Engineer: Our target is a bacterial dipeptidyl-peptidase SH3 domain-containing protein from Sphingomonadaceae, and the binder is a 93-residue minibinder.

Target sequence: MTHAYRKDLADTSLAGQVIASHYADPLIRHLVTAADFLREPHDSADLLDKLQPGQEIRMLDMSLGWAWGYGPDGRVGYVRAAAVAP

Starting binder: NRIIRRLRRLHRRVKRHGRRFLRSRSPRDDRALARAYRRMDRFQRRHGPVDDGAPRRFPSMSAEPGVSLWRLHGPRAADRSFERMLAAFEALQ

Predicted structure:
Amino acid sequence: MTHAYRKDLADTSLAGQVIASHYADPLIRHLVTAADFLREPHDSADLLDKLQPGQEIRMLDMSLGWAWGYGPDGRVGYVRAAAVAP
Amino acid sequence: NRIIRRLRRLHRRVKRHGRRFLRSRSPRDDRALARAYRRMDRFQRRHGPVDDGAPRRFPSMSAEPGVSLWRLHGPRAADRSFERMLAAFEALQ
Repeated sequence: MTHAYRKDLADTSLAGQVIASHYADPLIRHLVTAADFLREPHDSADLLDKLQPGQEIRMLDMSLGWAWGYGPDGRVGYVRAAAVAP
Repeated sequence: NRIIRRLRRLHRRVKRHGRRFLRSRSPRDDRALARAYRRMDRFQRRHGPVDDGAPRRFPSMSAEPGVSLWRLHGPRAADRSFERMLAAFEALQ
């Protein structure tokens, strides 16, 4: 498991190790409904985990219907934004 | 350093738009903030250190991820992000 890294956005803990245009600290969020945690932001993507209501994710970004960050076991992936509590 | 001064100038414009966006939350101000970030990010990528992994398009990247910093994390997080990027840039000098 590695920290979340995109060319345009990376976890702040990776500053000095990776170069990104932006860095963010993860935000703690919880699911309000069951949802798939996916490798890519589309419904046919590889399934990493099935998340349940109340489970925690550590989110770096949320846009265009998807939340992106760490799942419960530290893997990086995507879950539908509608499944994540504010 | 001319590059650092330009990045700080571009970021001052970003901050003005970011504050406006937070007050209005309007799509117009969202787009204006996105445009300011696009200019700064393009300049940074042209003149700064770039990990040359193939870029991947994510839903959160279709606008500008800097806008997400203002929307989700807040203005202080946006400032910290900019300063960390500058520190990485200065380490290359």

Where do they meet?

Analyst: The site centres on the target strand carrying Ser21, His22 and Tyr23, with nearby loops and a second strand around Asp61. Binder helices 2, 3 and 4 lie against it, as does the long loop after helix 2. All structures here are computed, and outcomes reflect predicted interface quality rather than measured affinity.

Engineer: Would you keep or drop the mutation of binder leucine 69 to lysine?

Analyst: Drop it; predicted binding suffers badly. Both side chains reach from helix 3 to target His22, but in the new design binder His73 loses its hydrogen bond to the target backbone, and binder Arg56 nears the like-charged target Lys7. A charge is probably costly where leucine supplies nonpolar packing.

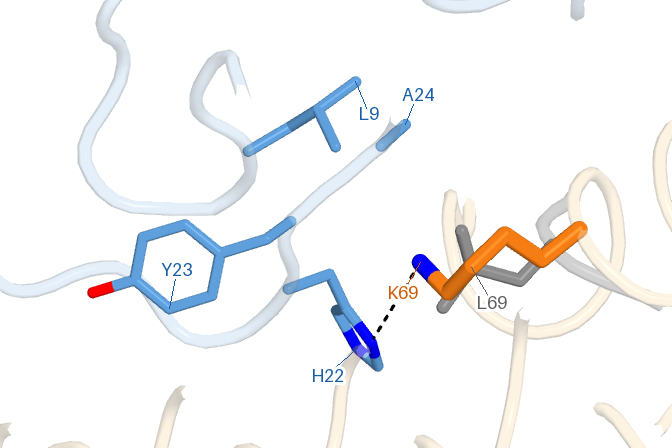
Binder leucine 69 (gray) to lysine (orange), with target Leu9, His22, Tyr23 and Ala24 in blue. Only one of the repeated predictions is pictured each time, with dashes for its possible hydrogen bonds; the text goes by what most predictions agree on, which may be fewer bonds.

Engineer: Gain, loss or no change from histidine 73 to methionine?

Analyst: No real change is predicted, so histidine stays. In helix 3, it touches target Leu27 and hydrogen-bonds to the backbone of Leu60. Methionine gives up that bond but lies against target Ala24, Leu27 and Leu60, which may compensate.

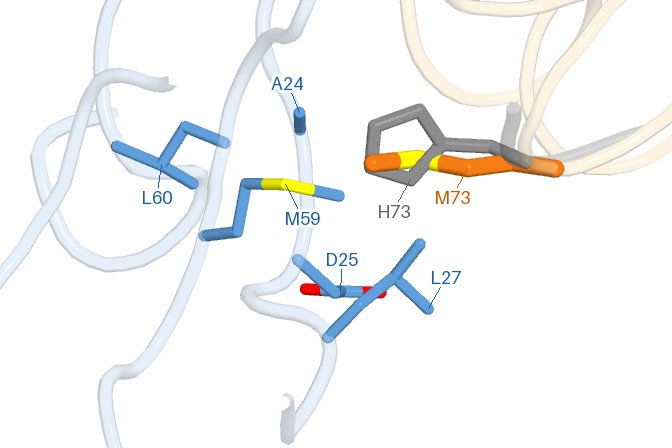
Histidine 73 to methionine, with target Ala24, Leu27 and Leu60.

Engineer: Explain what serine 81 to glycine does to binding.

Analyst: It impairs predicted binding. This helix 4 serine rests on target Tyr23 and hydrogen-bonds to its backbone. Glycine loses the bond and most of the contact, and may also loosen the helix.

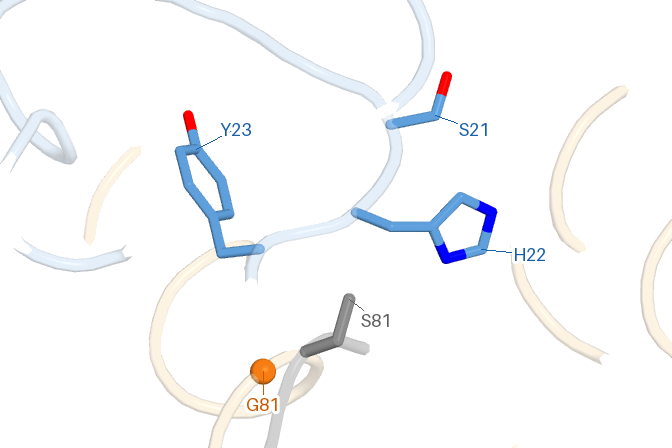
Serine 81 to glycine, with target Ser21, His22 and Tyr23.

Engineer: Would proline 65 to glycine disrupt binding?

Analyst: Yes, severely, in the prediction. The proline ring in helix 3 sits against target Asp8 and His22, which glycine hardly reaches. The binder shifts, and although its Gly66 gains a backbone hydrogen bond to target His22, contacts around helix 2 disappear: the hydrogen bonds from binder Asp41 and Gln44 to target His22 and Ser21, and the packing of binder Pro49 against target Ile19. The rigid ring likely helps seat the binder.

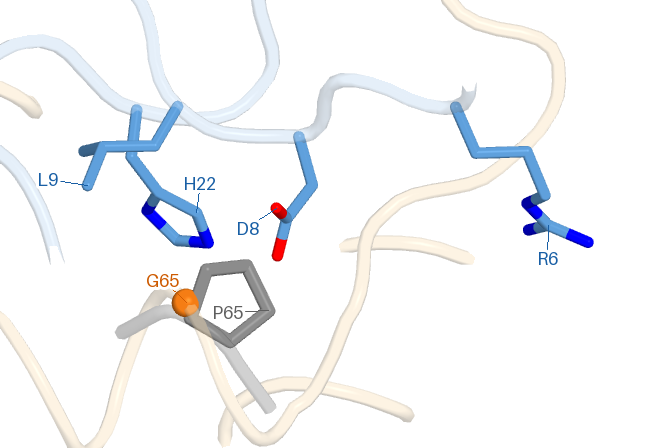
Proline 65 to glycine, with target Arg6, Asp8, Leu9 and His22.

Engineer: Is the design with proline 49 to valine a better binder than the parent sequence?

Analyst: No, it's predicted to be poorer. This loop proline leans on target Ile19, whereas valine only grazes it, and the helix 2 hydrogen bonds go too. Proline may hold the loop in a shape that supports both.

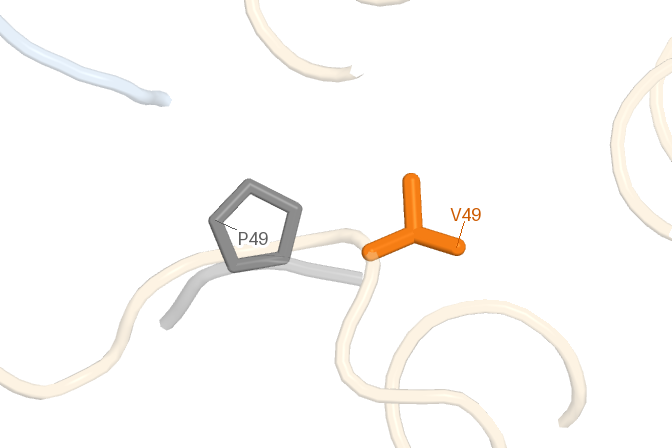
Proline 49 to valine, with the old binder laid onto the new pose.

Engineer: Does methionine 61 to asparagine improve or worsen binding?

Analyst: Neither; it looks neutral in the model. The loop methionine only brushes target Arg6, and asparagine finds no lasting partner. Contacts around helix 2 are lost, perhaps offset by new packing against target Leu9, Ala24 and Leu64.

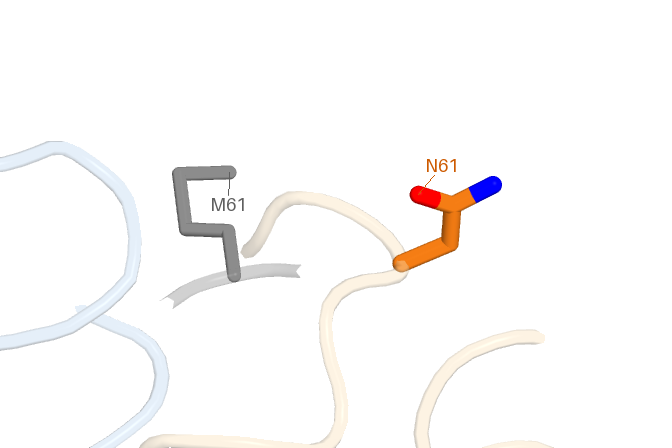
Methionine 61 to asparagine, with the old binder laid onto the new pose.

Engineer: Keep or drop arginine 84 to asparagine?

Analyst: Either way; predicted binding hardly moves, so arginine stays. From helix 4 it covers target Thr12, Ala15 and Tyr23, while the shorter asparagine misses Thr12. The pose shifts, shedding contacts around helix 2 as binder Leu69 meets target Ala24. The contacts don't explain why this costs so little.

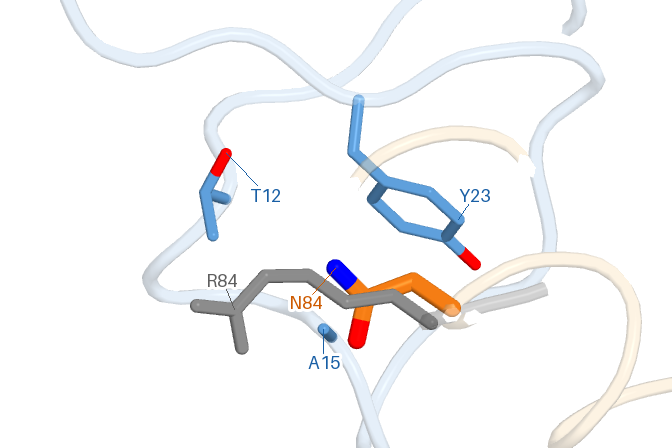
Arginine 84 to asparagine, with target Thr12, Ala15 and Tyr23.

Engineer: Gain, loss or no change from methionine 85 to glycine?

Analyst: A predicted loss. Methionine lightly touches target Ala20, Ser21 and Tyr23. Glycine keeps only a faint contact with Tyr23, and the helix 2 hydrogen bonds disappear. Methionine may matter for filling space or steadying helix 4.

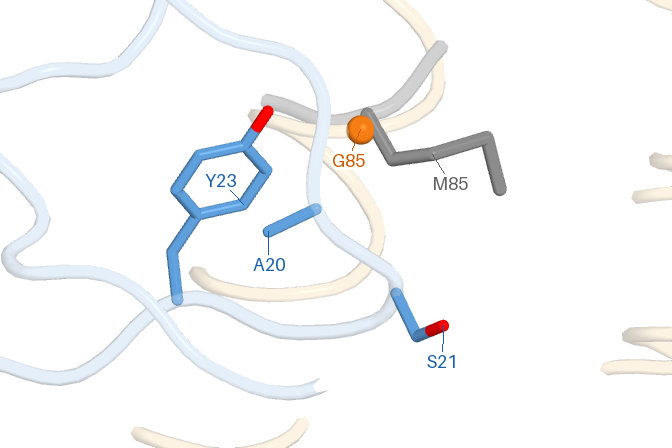
Methionine 85 to glycine, with target Ala20, Ser21 and Tyr23.

Engineer: What does serine 60 to tyrosine do?

Analyst: It leaves predicted binding about the same. The loop serine skims target Arg6, and the tyrosine ring makes no stable contact. New contacts elsewhere, with target Ser21, Ala24 and Met62, bring no clear benefit.

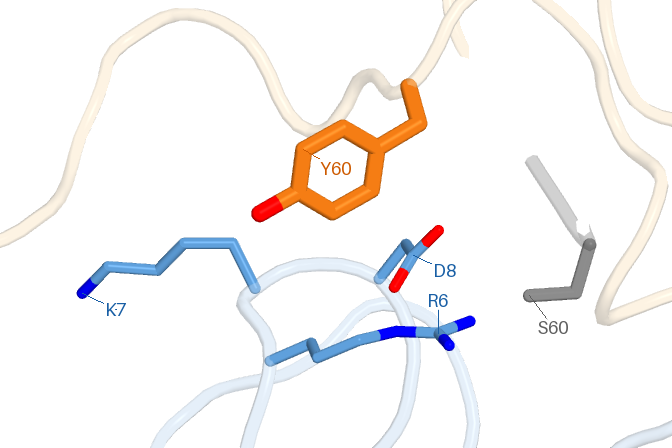
Serine 60 to tyrosine, with the old binder laid onto the new pose beside target Arg6, Lys7 and Asp8.

Engineer: Would serine 62 to valine disrupt binding?

Analyst: Yes, modelled binding weakens. Both residues only graze target Leu64 from the loop, and no contact is lost, so the contacts leave this unexplained. The parent sequence is still the starting one.

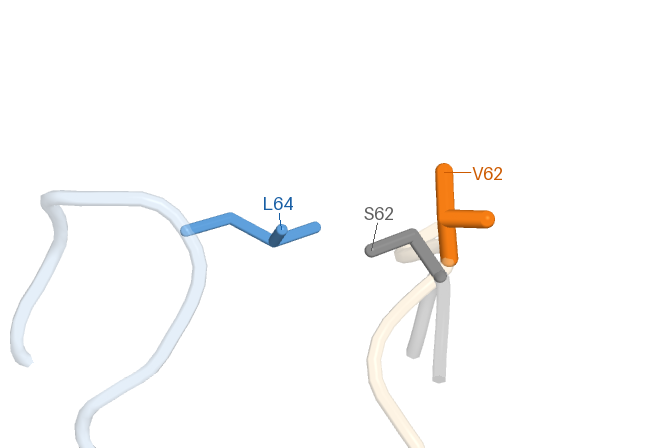
Serine 62 to valine, with target Leu64.

Engineer: Does arginine 84 to leucine make a better binder than the parent sequence?

Analyst: Yes, it's predicted to be better, and it becomes the parent sequence. Leucine covers the same target residues, Thr12, Ala15 and Tyr23, though binder Phe58 loses its packing against target Arg6. That patch offers methyl groups and an aromatic ring. Since asparagine also removes the charge without helping, leucine's nonpolar surface is the likely advantage.

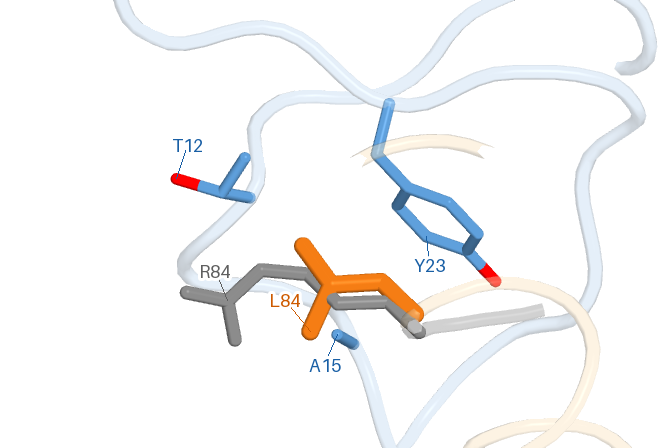
Arginine 84 to leucine, with target Thr12, Ala15 and Tyr23.

Engineer: Does tyrosine 37 to arginine improve or worsen binding?

Analyst: It worsens predicted binding. Both side chains extend from helix 2 onto target His22, and arginine even adds a hydrogen bond to it. An aromatic ring may suit that histidine better than a flexible, charged chain that must shed water to bind.

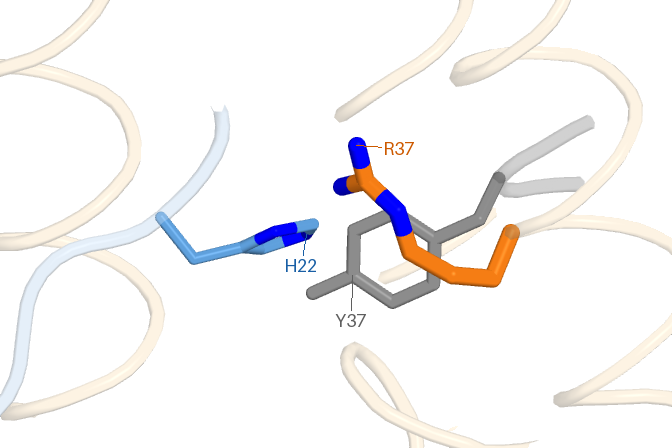
Tyrosine 37 to arginine, with target His22.

Engineer: Would you keep or drop serine 68 to aspartate?

Analyst: Keep it; predicted binding improves, and it joins Leu84 in the parent sequence. The helix 3 serine hydrogen-bonds to target Asp61, while aspartate bonds to target Ser63 instead. Binder Asp51 and Arg57 also engage target Tyr5, and binder Gln44 settles against target Ser21. Together these apparently outweigh placing a negative charge near Asp61.

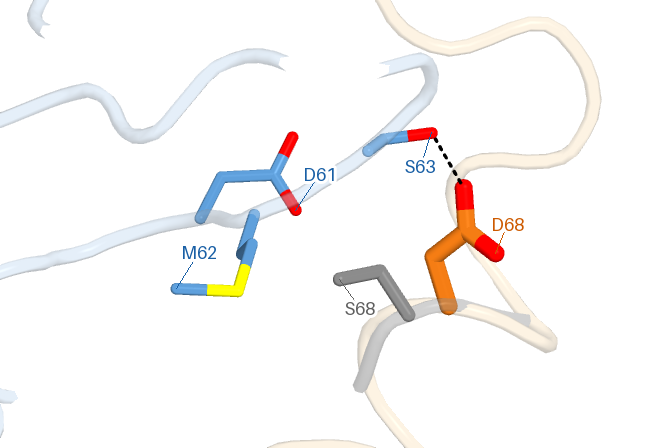
Serine 68 to aspartate, with target Asp61, Met62 and Ser63.

Engineer: Gain, loss or no change from aspartate 51 to threonine?

Analyst: Loss, by the prediction. The aspartate hydrogen-bonds to target Tyr5, while threonine merely brushes target Ile19. Tyr5 also loses its packing with binder Arg57 and its backbone hydrogen bond with binder Phe58, suggesting that aspartate helps anchor this loop.

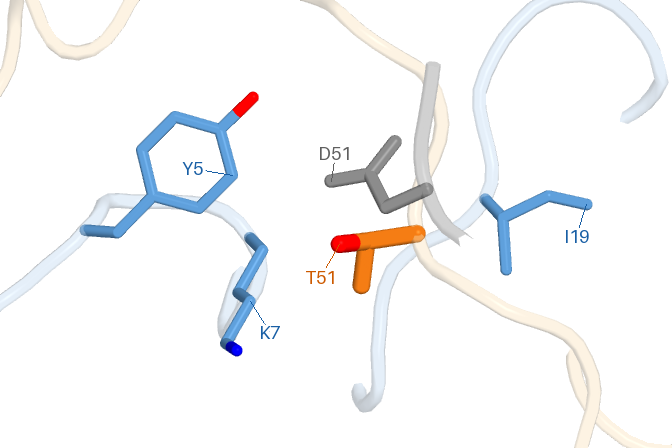
Aspartate 51 to threonine, with target Tyr5, Lys7 and Ile19.

Engineer: Explain what histidine 73 to glutamate does.

Analyst: It greatly impairs predicted binding. Glutamate still touches target Leu27, but loses Ala24 and the bond to the Leu60 backbone. Binder Phe58 also loses contacts with target Tyr5 and Trp68. Methionine does without that Leu60 bond at no clear cost, so the likelier problem is a negative charge in a hydrophobic patch.

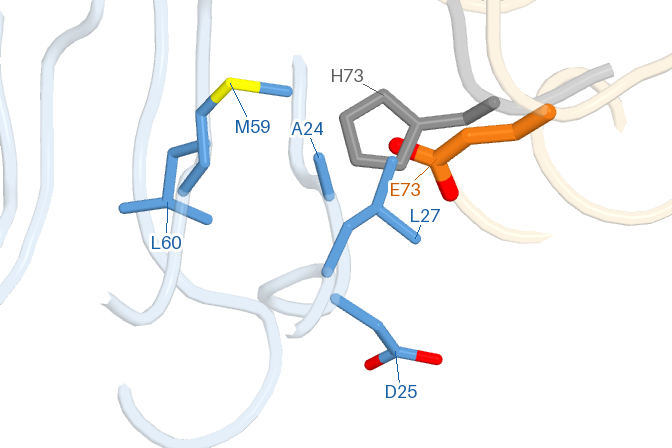
Histidine 73 to glutamate, with target Ala24, Asp25, Leu27 and Leu60.

Engineer: Would alanine 88 to threonine disrupt binding?

Analyst: No, it enhances predicted binding and enters the parent sequence. From helix 4, alanine scarcely reaches target Ile19 and Tyr23. Threonine fits against target Gly16 and Ile19 and hydrogen-bonds to the Gly16 backbone, while binder Leu92 picks up target Val18. Its hydroxyl and methyl groups seem well matched to a loop offering both exposed backbone and nonpolar side chains.

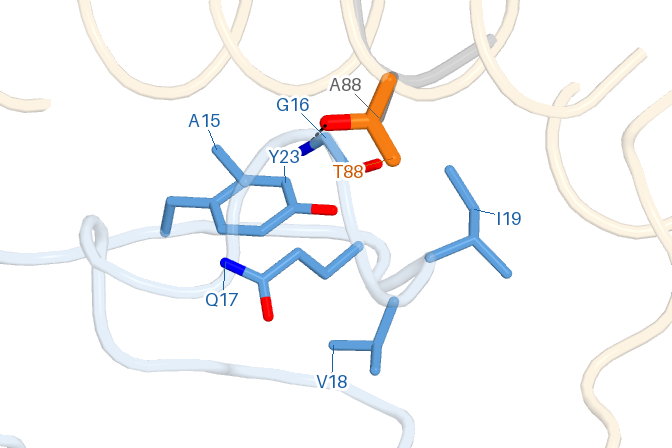
Alanine 88 to threonine, with target Gly16, Val18, Ile19 and Tyr23.

Engineer: Is the design with aspartate 68 to leucine better than the parent sequence?

Analyst: No, it's expected to bind more poorly. Leucine lies against target Asp61 without charge repulsion, but cannot hydrogen-bond to Ser63. The binder's loop also loses contacts with target Tyr5 and Trp68. The polar bond appears to be worth more than relief from the like charge.

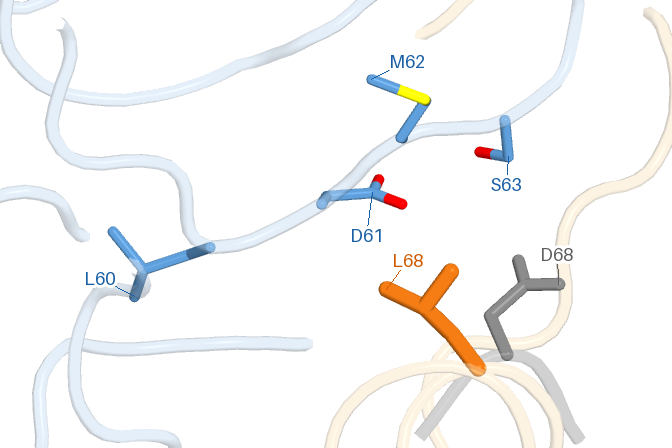
Aspartate 68 to leucine, with target Leu60, Asp61, Met62 and Ser63.

Engineer: Does aspartate 51 to phenylalanine improve or worsen binding?

Analyst: It worsens computed binding. The ring gains packing against target Ile19 but forfeits the bond to target Tyr5, and the helix 2 hydrogen bonds are lost. As with threonine, contact with Ile19 seems a poor substitute for that bond.

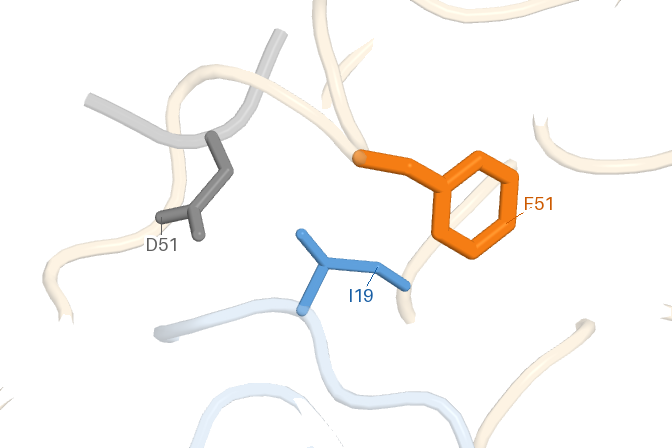
Aspartate 51 to phenylalanine, with the old binder laid onto the new pose beside target Ile19.

Engineer: Which design is best overall?

Analyst: The one combining arginine 84 to leucine, serine 68 to aspartate and alanine 88 to threonine. It is predicted to bind far better than the start, and its interface is modelled with confidence.

Final sequence: NRIIRRLRRLHRRVKRHGRRFLRSRSPRDDRALARAYRRMDRFQRRHGPVDDGAPRRFPSMSAEPGVDLWRLHGPRAADRSFELMLATFEALQ

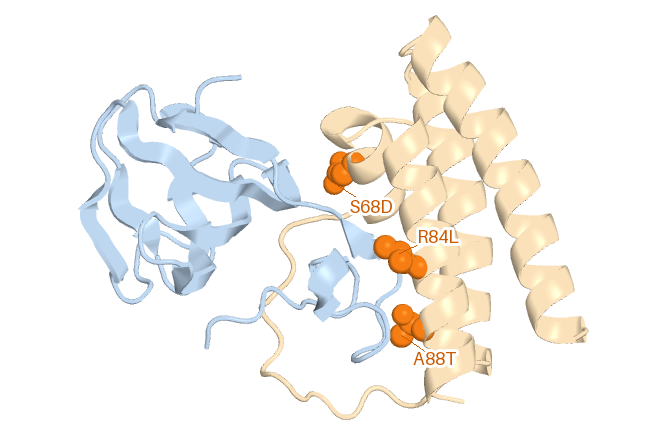
The final complex, with the target pale blue, the binder pale orange and the mutated side chains as orange spheres.

Engineer: What does this target want from a binder?

Analyst: The predictions favor surrounding target His22 with binder Tyr37, Pro65 and Leu69: an aromatic ring, a rigid ring and an aliphatic chain. Binder Asp41 and Gln44 add hydrogen bonds alongside. On helix 4, they favor Ser81 bonding to the target backbone, a nonpolar Leu84 and a substantial side chain such as Met85 beside target Tyr23, and Thr88 reaching target Gly16.

Elsewhere, they favor binder Pro49 against target Ile19, and hydrogen bond acceptors at binder positions 51 and 68 for target Tyr5 and Ser63. Binder position 73 accepts histidine or methionine, while 60 and 61 tolerate the mutations tried in the starting sequence.

In the binder, the predictions argue against arginine at 37, lysine at 69 and glutamate at 73, all charges at packing positions. They also disfavor glycine at 65, 81 or 85, valine at 49 or 62, and trading the hydrogen bonds at 51 or 68 for hydrophobic contact.